# Designing a minibinder for an EthD family reductase

The target is an EthD family reductase from a Dehalococcoidia bacterium.

Target sequence: MIKVIGIFKKPATMNVEEFRAWMLETHAPLARKLPGQSKYVVSLTIGAPEQVPRYDCVGEIWFEDQSTLQKALESREMAEGLRDTQSHNVDVAIVFTEEHVIP

Starting binder: QEEEEEEKIESLILFFRFILQSFSQQFQKPQREEAKELEKLVKEGPKDPKGIDKLEKKLEKLSEKMSPNSKFLPNLFKRLIKGMRKVLEKLQ

Predicted complex (target, then binder):
């Protein structure tokens, strides 16, 4: 099981409310279209209203294996999502992980 | 048909750039300079087989410095470059 983790930092041009709206109403629907994903979870940072968090969101997408992941990464849906993220100047770091569930 | 292939290579270039940018910030030693050079070549967009050969050569150098940590990224980048080569061969 491979998990792709996106770590997001909102740009200075967005406030928290605008970033949350973009994430839930624009980005997540696009990312949900990626072929071969078995699960998708978006986690928004919790904090006090006046805090400036280091990161604003963590997205997690599960794929069964590397072949399935590779097809998603090369898909039109992936390109569409990345173009949208770039157009909003949202900073994202992508981490590829091998998931190990600890009993 | 030709528009479809051009869209495909643009998509591969865009993804390749995002992955390199994401990981270049995590490189600290000689890998960072190699990753920056590779990113520059990808951003320029290879237009012919010679440009693809250049990408492969730079990837090999970066991969030699990455092997101890993971084979996943070198293999991913190899597949992306192979995909770019196939698309360029069709566009001729």
């Amino acid at each position: 099981m491979i998990k792709v983790i996106g770590i997001f930092k909102k740009p200075a041009t967005m406030n928290v409310e605008e970033f949350r709206a973009w994430m839930l109403e624009t980005h997540a629907p696009l990312a949900r279209k990626l072929p071969g994903q078995s699960k998708y979870v978006v986690s928004l940072t919790i904090g006090a209203p006046e805090q400036v968090p280091r990161y604003d969101c963590v997205g997690e997408i599960w794929f069964e294996d590397q072949s399935t992941l590779q097809k998603a990464l090369e898909s039109r849906e992936m390109a569409e999502g990345l173009r949208d993220t770039q157009s909003h100047n949202v900073d994202v770091a992508i981490v590829f992980t091998e998931e190990h569930v600890i009993p | 048909q030709e528009e479809e292939e051009e869209e495909k290579i643009e998509s591969l270039i865009l993804f390749f750039r995002f992955i390199l940018q994401s990981f270049s910030q995590q490189f600290q030693k000689p890998q960072r300079e190699e990753a920056k050079e590779l990113e520059k070549l990808v951003k320029e967009g290879p237009k012919d087989p010679k440009g693809i050969d250049k990408l492969e050569k730079k990837l090999e150098k970066l991969s030699e410095k990455m092997s101890p940590n993971s084979k996943f990224l070198p293999n991913l980048f190899k597949r992306l470059i192979k995909g770019m080569r196939k698309v360029l061969e069709k566009l001729q």

All structures and outcomes here are computed predictions, not measurements.

## L14Q

What does a polar side chain do at position 14, in the binder's helix 1? L14Q is predicted to impair binding and is dropped. Leu14 rests against target Leu82 and Arg83, whereas the glutamine design cannot be placed reliably. This patch probably prefers a nonpolar partner.

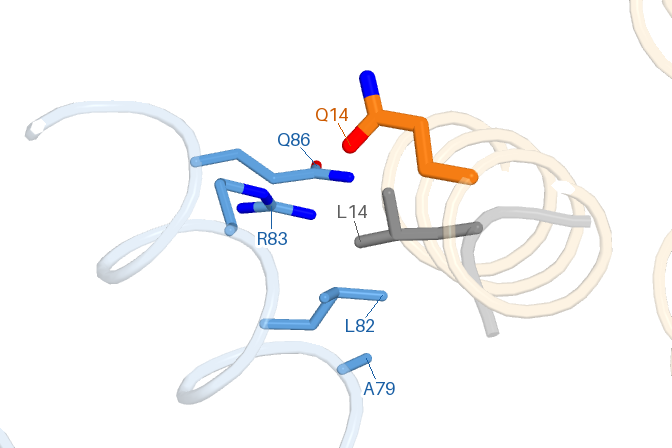
L14Q near target Leu82 and Arg83, with the old side chain gray, the new one orange and target residues blue. Dashes in these pictures mark polar contacts in a single prediction; the text follows the consensus of the predictions, so the two can differ.

## S11D

How does an added acid on helix 1 fare? S11D is predicted to strengthen binding greatly. Ser11 only grazes target Ala79 and Arg83, but Asp11 sits against that alanine and forms salt bridges with target Arg76 and Arg83. Binder Glu7 also pairs with target Arg76, although binder Ser22 loses a hydrogen bond. Charge pairing likely explains the gain, and this design becomes the parent sequence, the basis for comparison until another improves on it.

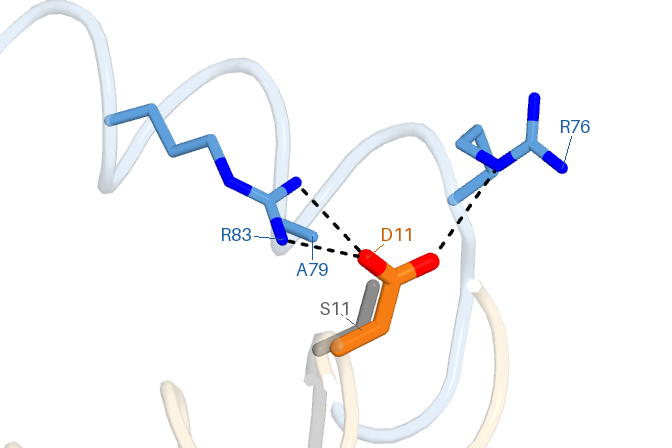
S11D with target Arg76, Ala79 and Arg83.

## F18R, S22H and R79A

What if helix 1 gains arginine and histidine while helix 4 loses an arginine? Together, the swaps are predicted to be highly deleterious, and no dependable complex emerges. In the parent, Phe18 covers target Leu82, Val92 and Ile94. A charge may suit that greasy patch poorly, but the other swaps could contribute.

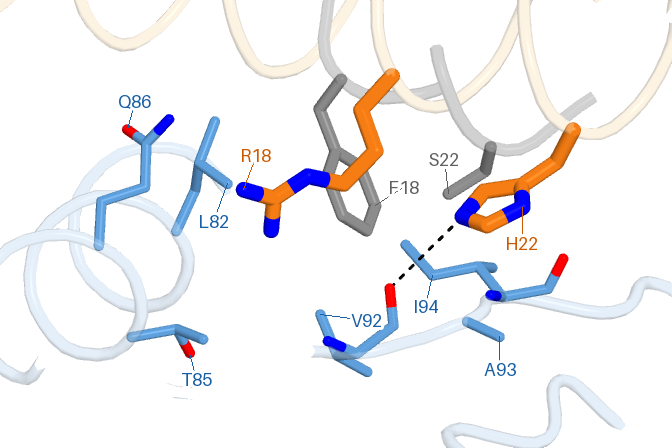
F18R and S22H with target Leu82, Val92 and Ile94.

## F72R

Can arginine replace an aromatic ring on helix 4? F72R is predicted to weaken binding severely, leaving the binder's placement uncertain. Phe72 nestles among target Ile2, Gln66, Leu69 and Phe96, a mostly nonpolar site that presumably resists a charge.

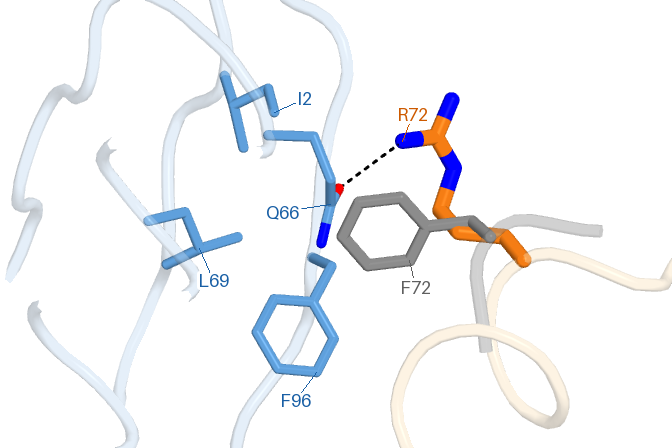
F72R with target Ile2, Gln66, Leu69 and Phe96.

## R79Y

Does tyrosine suit position 79 of helix 4? R79Y is predicted to impair binding. Tyr79 keeps arginine's contact with target Gln70 and adds a hydrogen bond to target Glu74, while binder Ser22 and Gln26 bond to the backbone of target Ile94. However, binder Phe23, Leu73 and Leu76 each lose a contact, which may outweigh those gains.

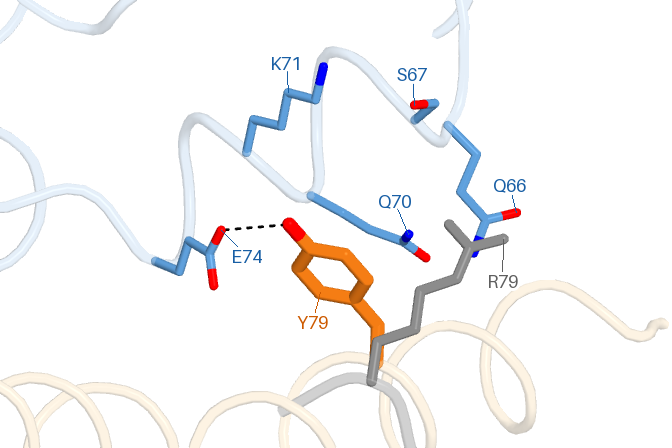
R79Y with target Gln70 and Glu74.

## L14F, F15W and Q26E

What follows from two larger side chains and an acid on helix 1? The combination is predicted to weaken binding sharply and yields no trustworthy arrangement. The parent's Phe15 lies against target Leu73, Met78 and Leu82, where tryptophan might be too bulky, though its effect is not isolated.

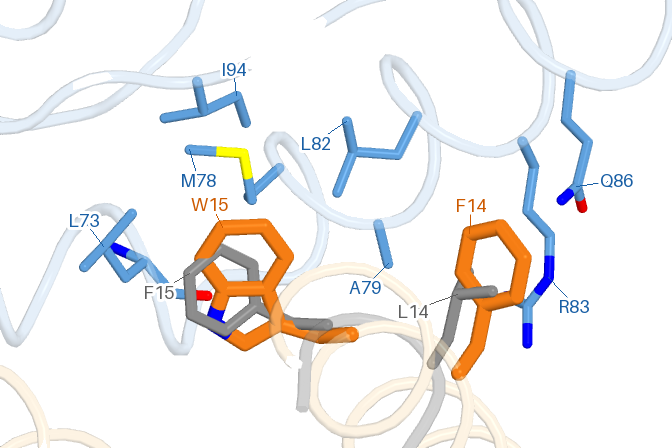
L14F and F15W with target Leu73, Met78, Leu82 and Arg83.

## E10Y, L14M and F23W

How does helix 1 respond to tyrosine, methionine and tryptophan? These swaps are predicted to be strongly deleterious. Met14 keeps only part of leucine's packing, Tyr10 finds no lasting partner, and Trp23 loses phenylalanine's hold on target Ile94 and Phe96. The salt bridges to target Arg76 also disappear, so the damage may have several sources.

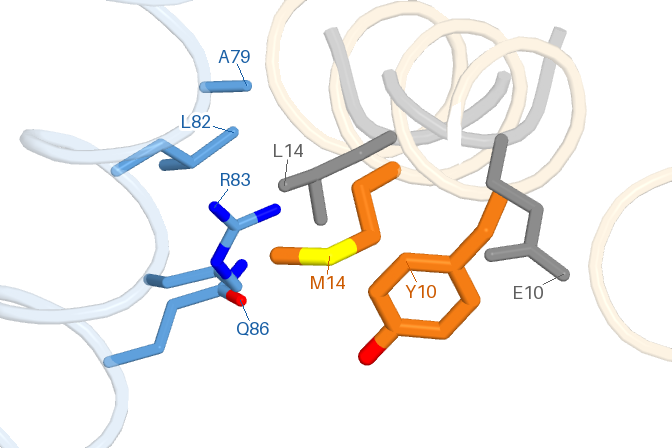
L14M and E10Y with target Leu82 and Arg83.

## L76Q

Can glutamine stand in for Leu76 on helix 4? L76Q is predicted to impair binding greatly. Leucine presses against target Leu73 and Phe96 and makes a backbone hydrogen bond with target Gln70, while glutamine merely skims the surface. Lost hydrophobic packing is the likely cost.

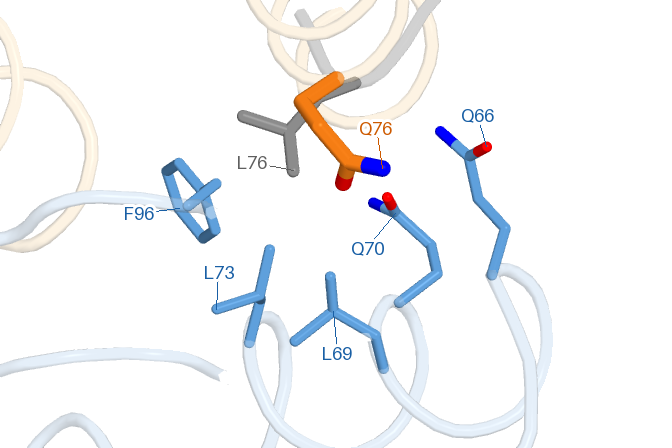
L76Q with target Gln70, Leu73 and Phe96.

## E7D, F23V and L76T

What happens when three side chains shrink? This design is predicted to weaken binding substantially. Asp7 loses glutamate's salt bridge to target Arg76, and Val23 no longer reaches target Phe96. Thr76 hydrogen-bonds to target Gln66 but gives up leucine's nonpolar contacts. Shorter reach may matter at any of these positions.

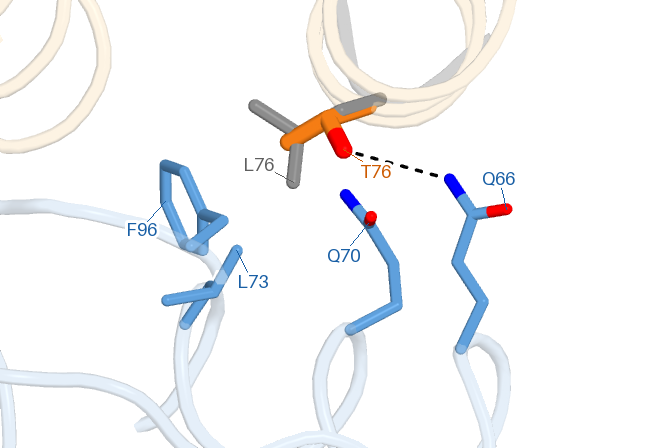
L76T with target Gln66, Gln70, Leu73 and Phe96.

## L14F, S22N and G83A

And when three side chains grow? These swaps are predicted to improve binding, and all enter the parent sequence. Phe14 retains leucine's contacts and extends to target Gln86. Asn22 lies against target Ile94 and bonds to its backbone, where serine made only glancing contact. On helix 4, Ala83 brushes target Glu74. No single swap can take the credit, but L14F is evidently tolerated, pointing toward F15W or Q26E in the earlier setback.

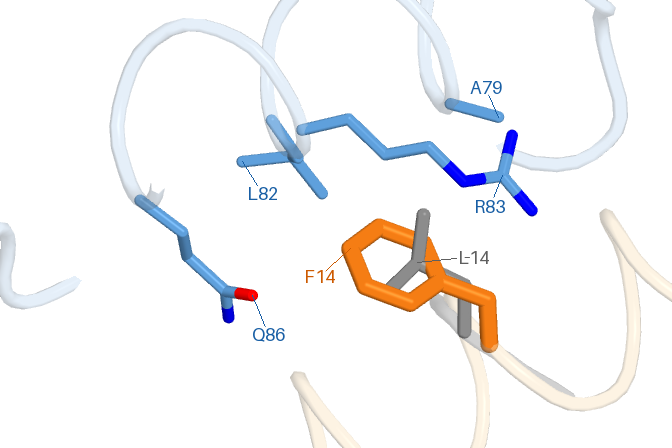
L14F with target Ala79, Leu82, Arg83 and Gln86.

## N22M, R79L and L80F

What does more hydrophobic surface on helices 1 and 4 do? The set is predicted to be highly deleterious, with no reliable docking. Methionine cannot reproduce Asn22's hydrogen bond to the backbone of target Ile94. That is one possible cause, alongside the two changes near target Gln70.

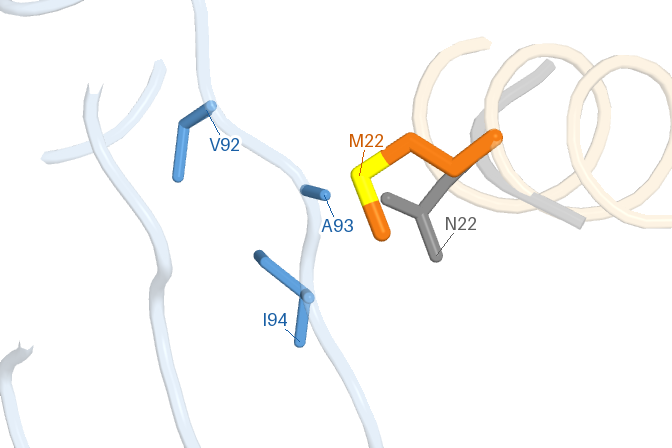
N22M with target Val92, Ala93 and Ile94.

## D11N, F23M and R79Q

What if two charges become amides and a ring becomes methionine? The swaps are predicted to impair binding severely. Asn11 bonds to the backbone of target Glu74 but lacks aspartate's salt bridges. Met23 loses contact with target Phe96, while Gln79 still meets target Gln70. The losses at positions 11 and 23 seem the likeliest causes.

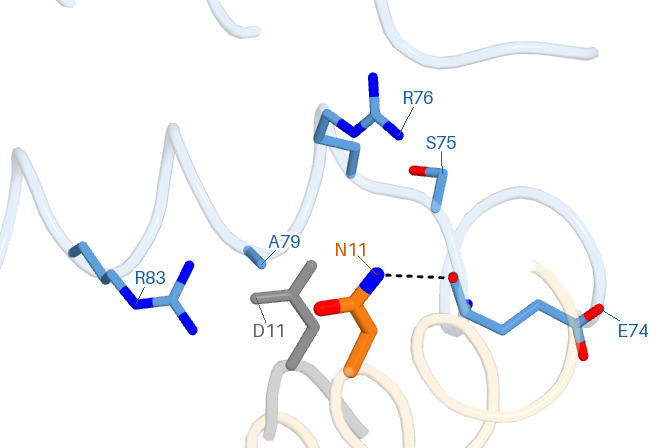
D11N with target Glu74, Arg76 and Arg83.

## L76I

Does branching matter at binder position 76? L76I is predicted to be neutral, and the parent keeps leucine. Isoleucine preserves the contacts with target Gln70, Leu73 and Phe96, suggesting that size and nonpolar character count for more than exact shape.

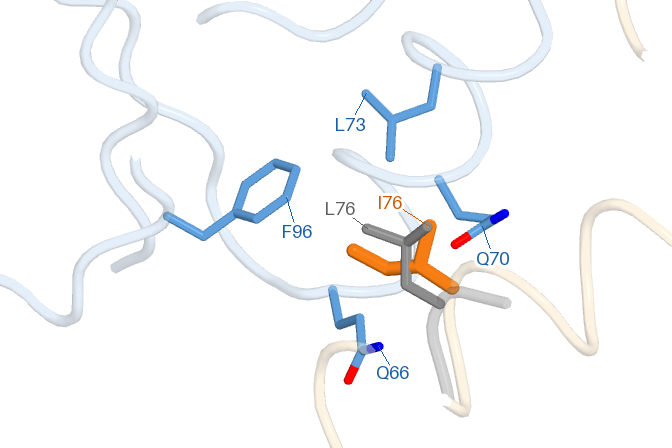
L76I with target Gln70, Leu73 and Phe96.

## F72L

How does leucine compare with the binder's Phe72? F72L is predicted to weaken binding greatly. Leucine still meets target Gln66, Leu69 and Phe96, but the backbone hydrogen bonds from binder positions 72 and 76 vanish. The larger ring may help seat helix 4.

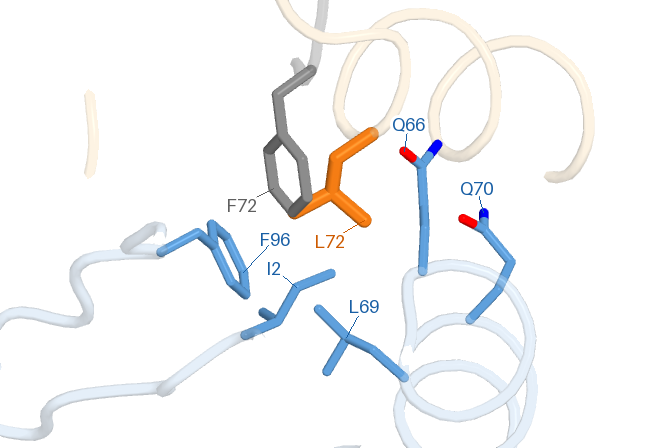
F72L with target Gln66, Leu69 and Phe96.

## F15V

Can valine take over from Phe15 on helix 1? F15V is predicted to be beneficial and joins the parent sequence. Valine keeps the ring's contacts with target Leu73, Met78 and Leu82 and adds target Ala79. Binder Ile19 and Phe23 gain packing, and Asn22 adds a bond to the backbone of target Val92. A smaller residue may let the helix settle closer.

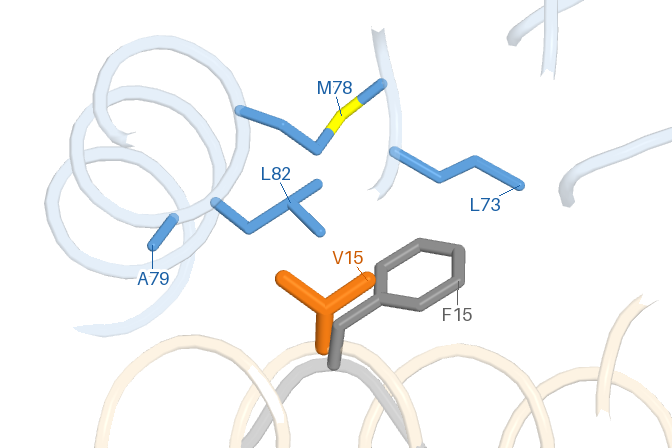
F15V with target Leu73, Met78, Ala79 and Leu82.

## I19V

What about trimming the next turn of that helix? I19V is predicted to leave binding essentially unchanged and is not kept. Valine loses isoleucine's contact with target Leu73 but still touches target Phe96, which appears sufficient.

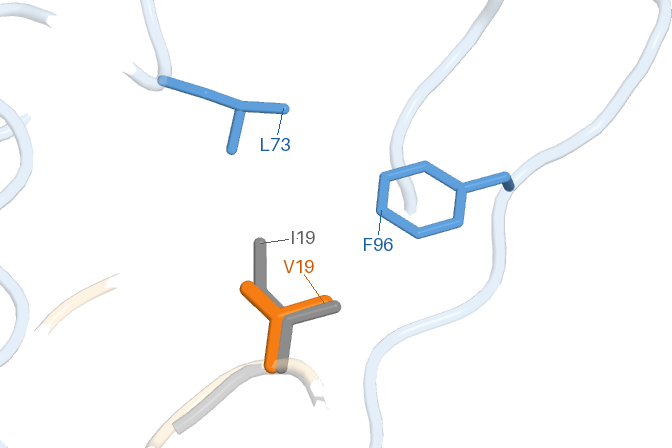
I19V with target Leu73 and Phe96.

## E10A

Does the binder need its acid at position 10? E10A is predicted to be neutral, so glutamate stays. Both side chains scarcely reach target Arg83, and there is no salt bridge to lose.

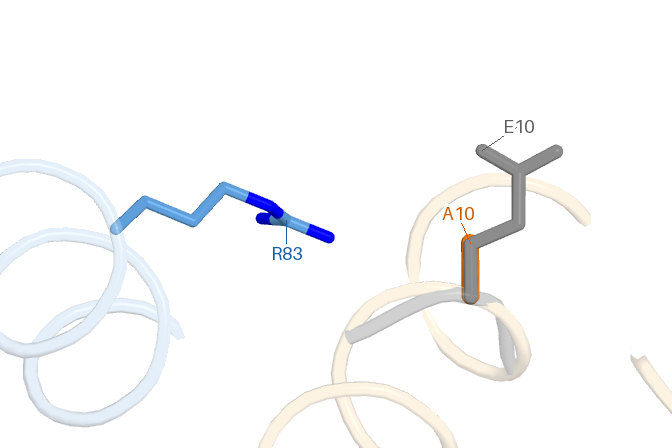
E10A with target Arg83.

## I19S, F72A and N75D

How do two smaller residues and a new acid fare together? They are predicted to impair binding heavily, and the resulting complex is uncertain. In the parent, Ile19 and Phe72 both lean on target Phe96, while Asn75 hardly engages the target. Lost nonpolar packing is a plausible explanation, consistent with the other swaps at position 72.

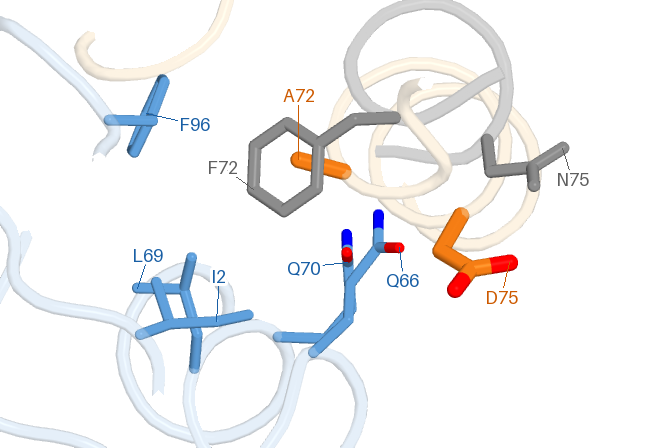
F72A and N75D laid onto the parent's pose, with target Gln66, Leu69, Gln70 and Phe96.

## What the target wants from a binder

The best design carries S11D, L14F, F15V, S22N and G83A and is predicted to bind far better than the start, in a confidently modelled complex.

Final binder: QEEEEEEKIEDLIFVFRFILQNFSQQFQKPQREEAKELEKLVKEGPKDPKGIDKLEKKLEKLSEKMSPNSKFLPNLFKRLIKAMRKVLEKLQ

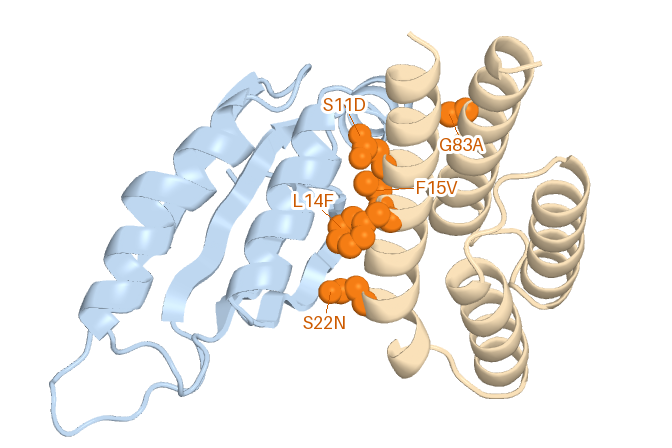
The final complex, with the target pale blue, the binder pale orange and changed side chains as orange spheres.

On helix 1, the predictions favor Asp11 between target Arg76 and Arg83, supported by binder Glu7. A nonpolar stripe follows: leucine or phenylalanine at 14, compact valine at 15, and isoleucine or valine at 19. Phe18 and Phe23 extend that stripe and Asn22 bonds to the target's strand backbone, although these three positions are varied only alongside other swaps.

On helix 4, the predictions favor phenylalanine at 72 and leucine or isoleucine at 76, both against target Phe96, and arginine over tyrosine at 79. They argue against glutamine at 14 or 76, against replacing the ring at 72, and against adding hydrogen bonds at the expense of existing packing.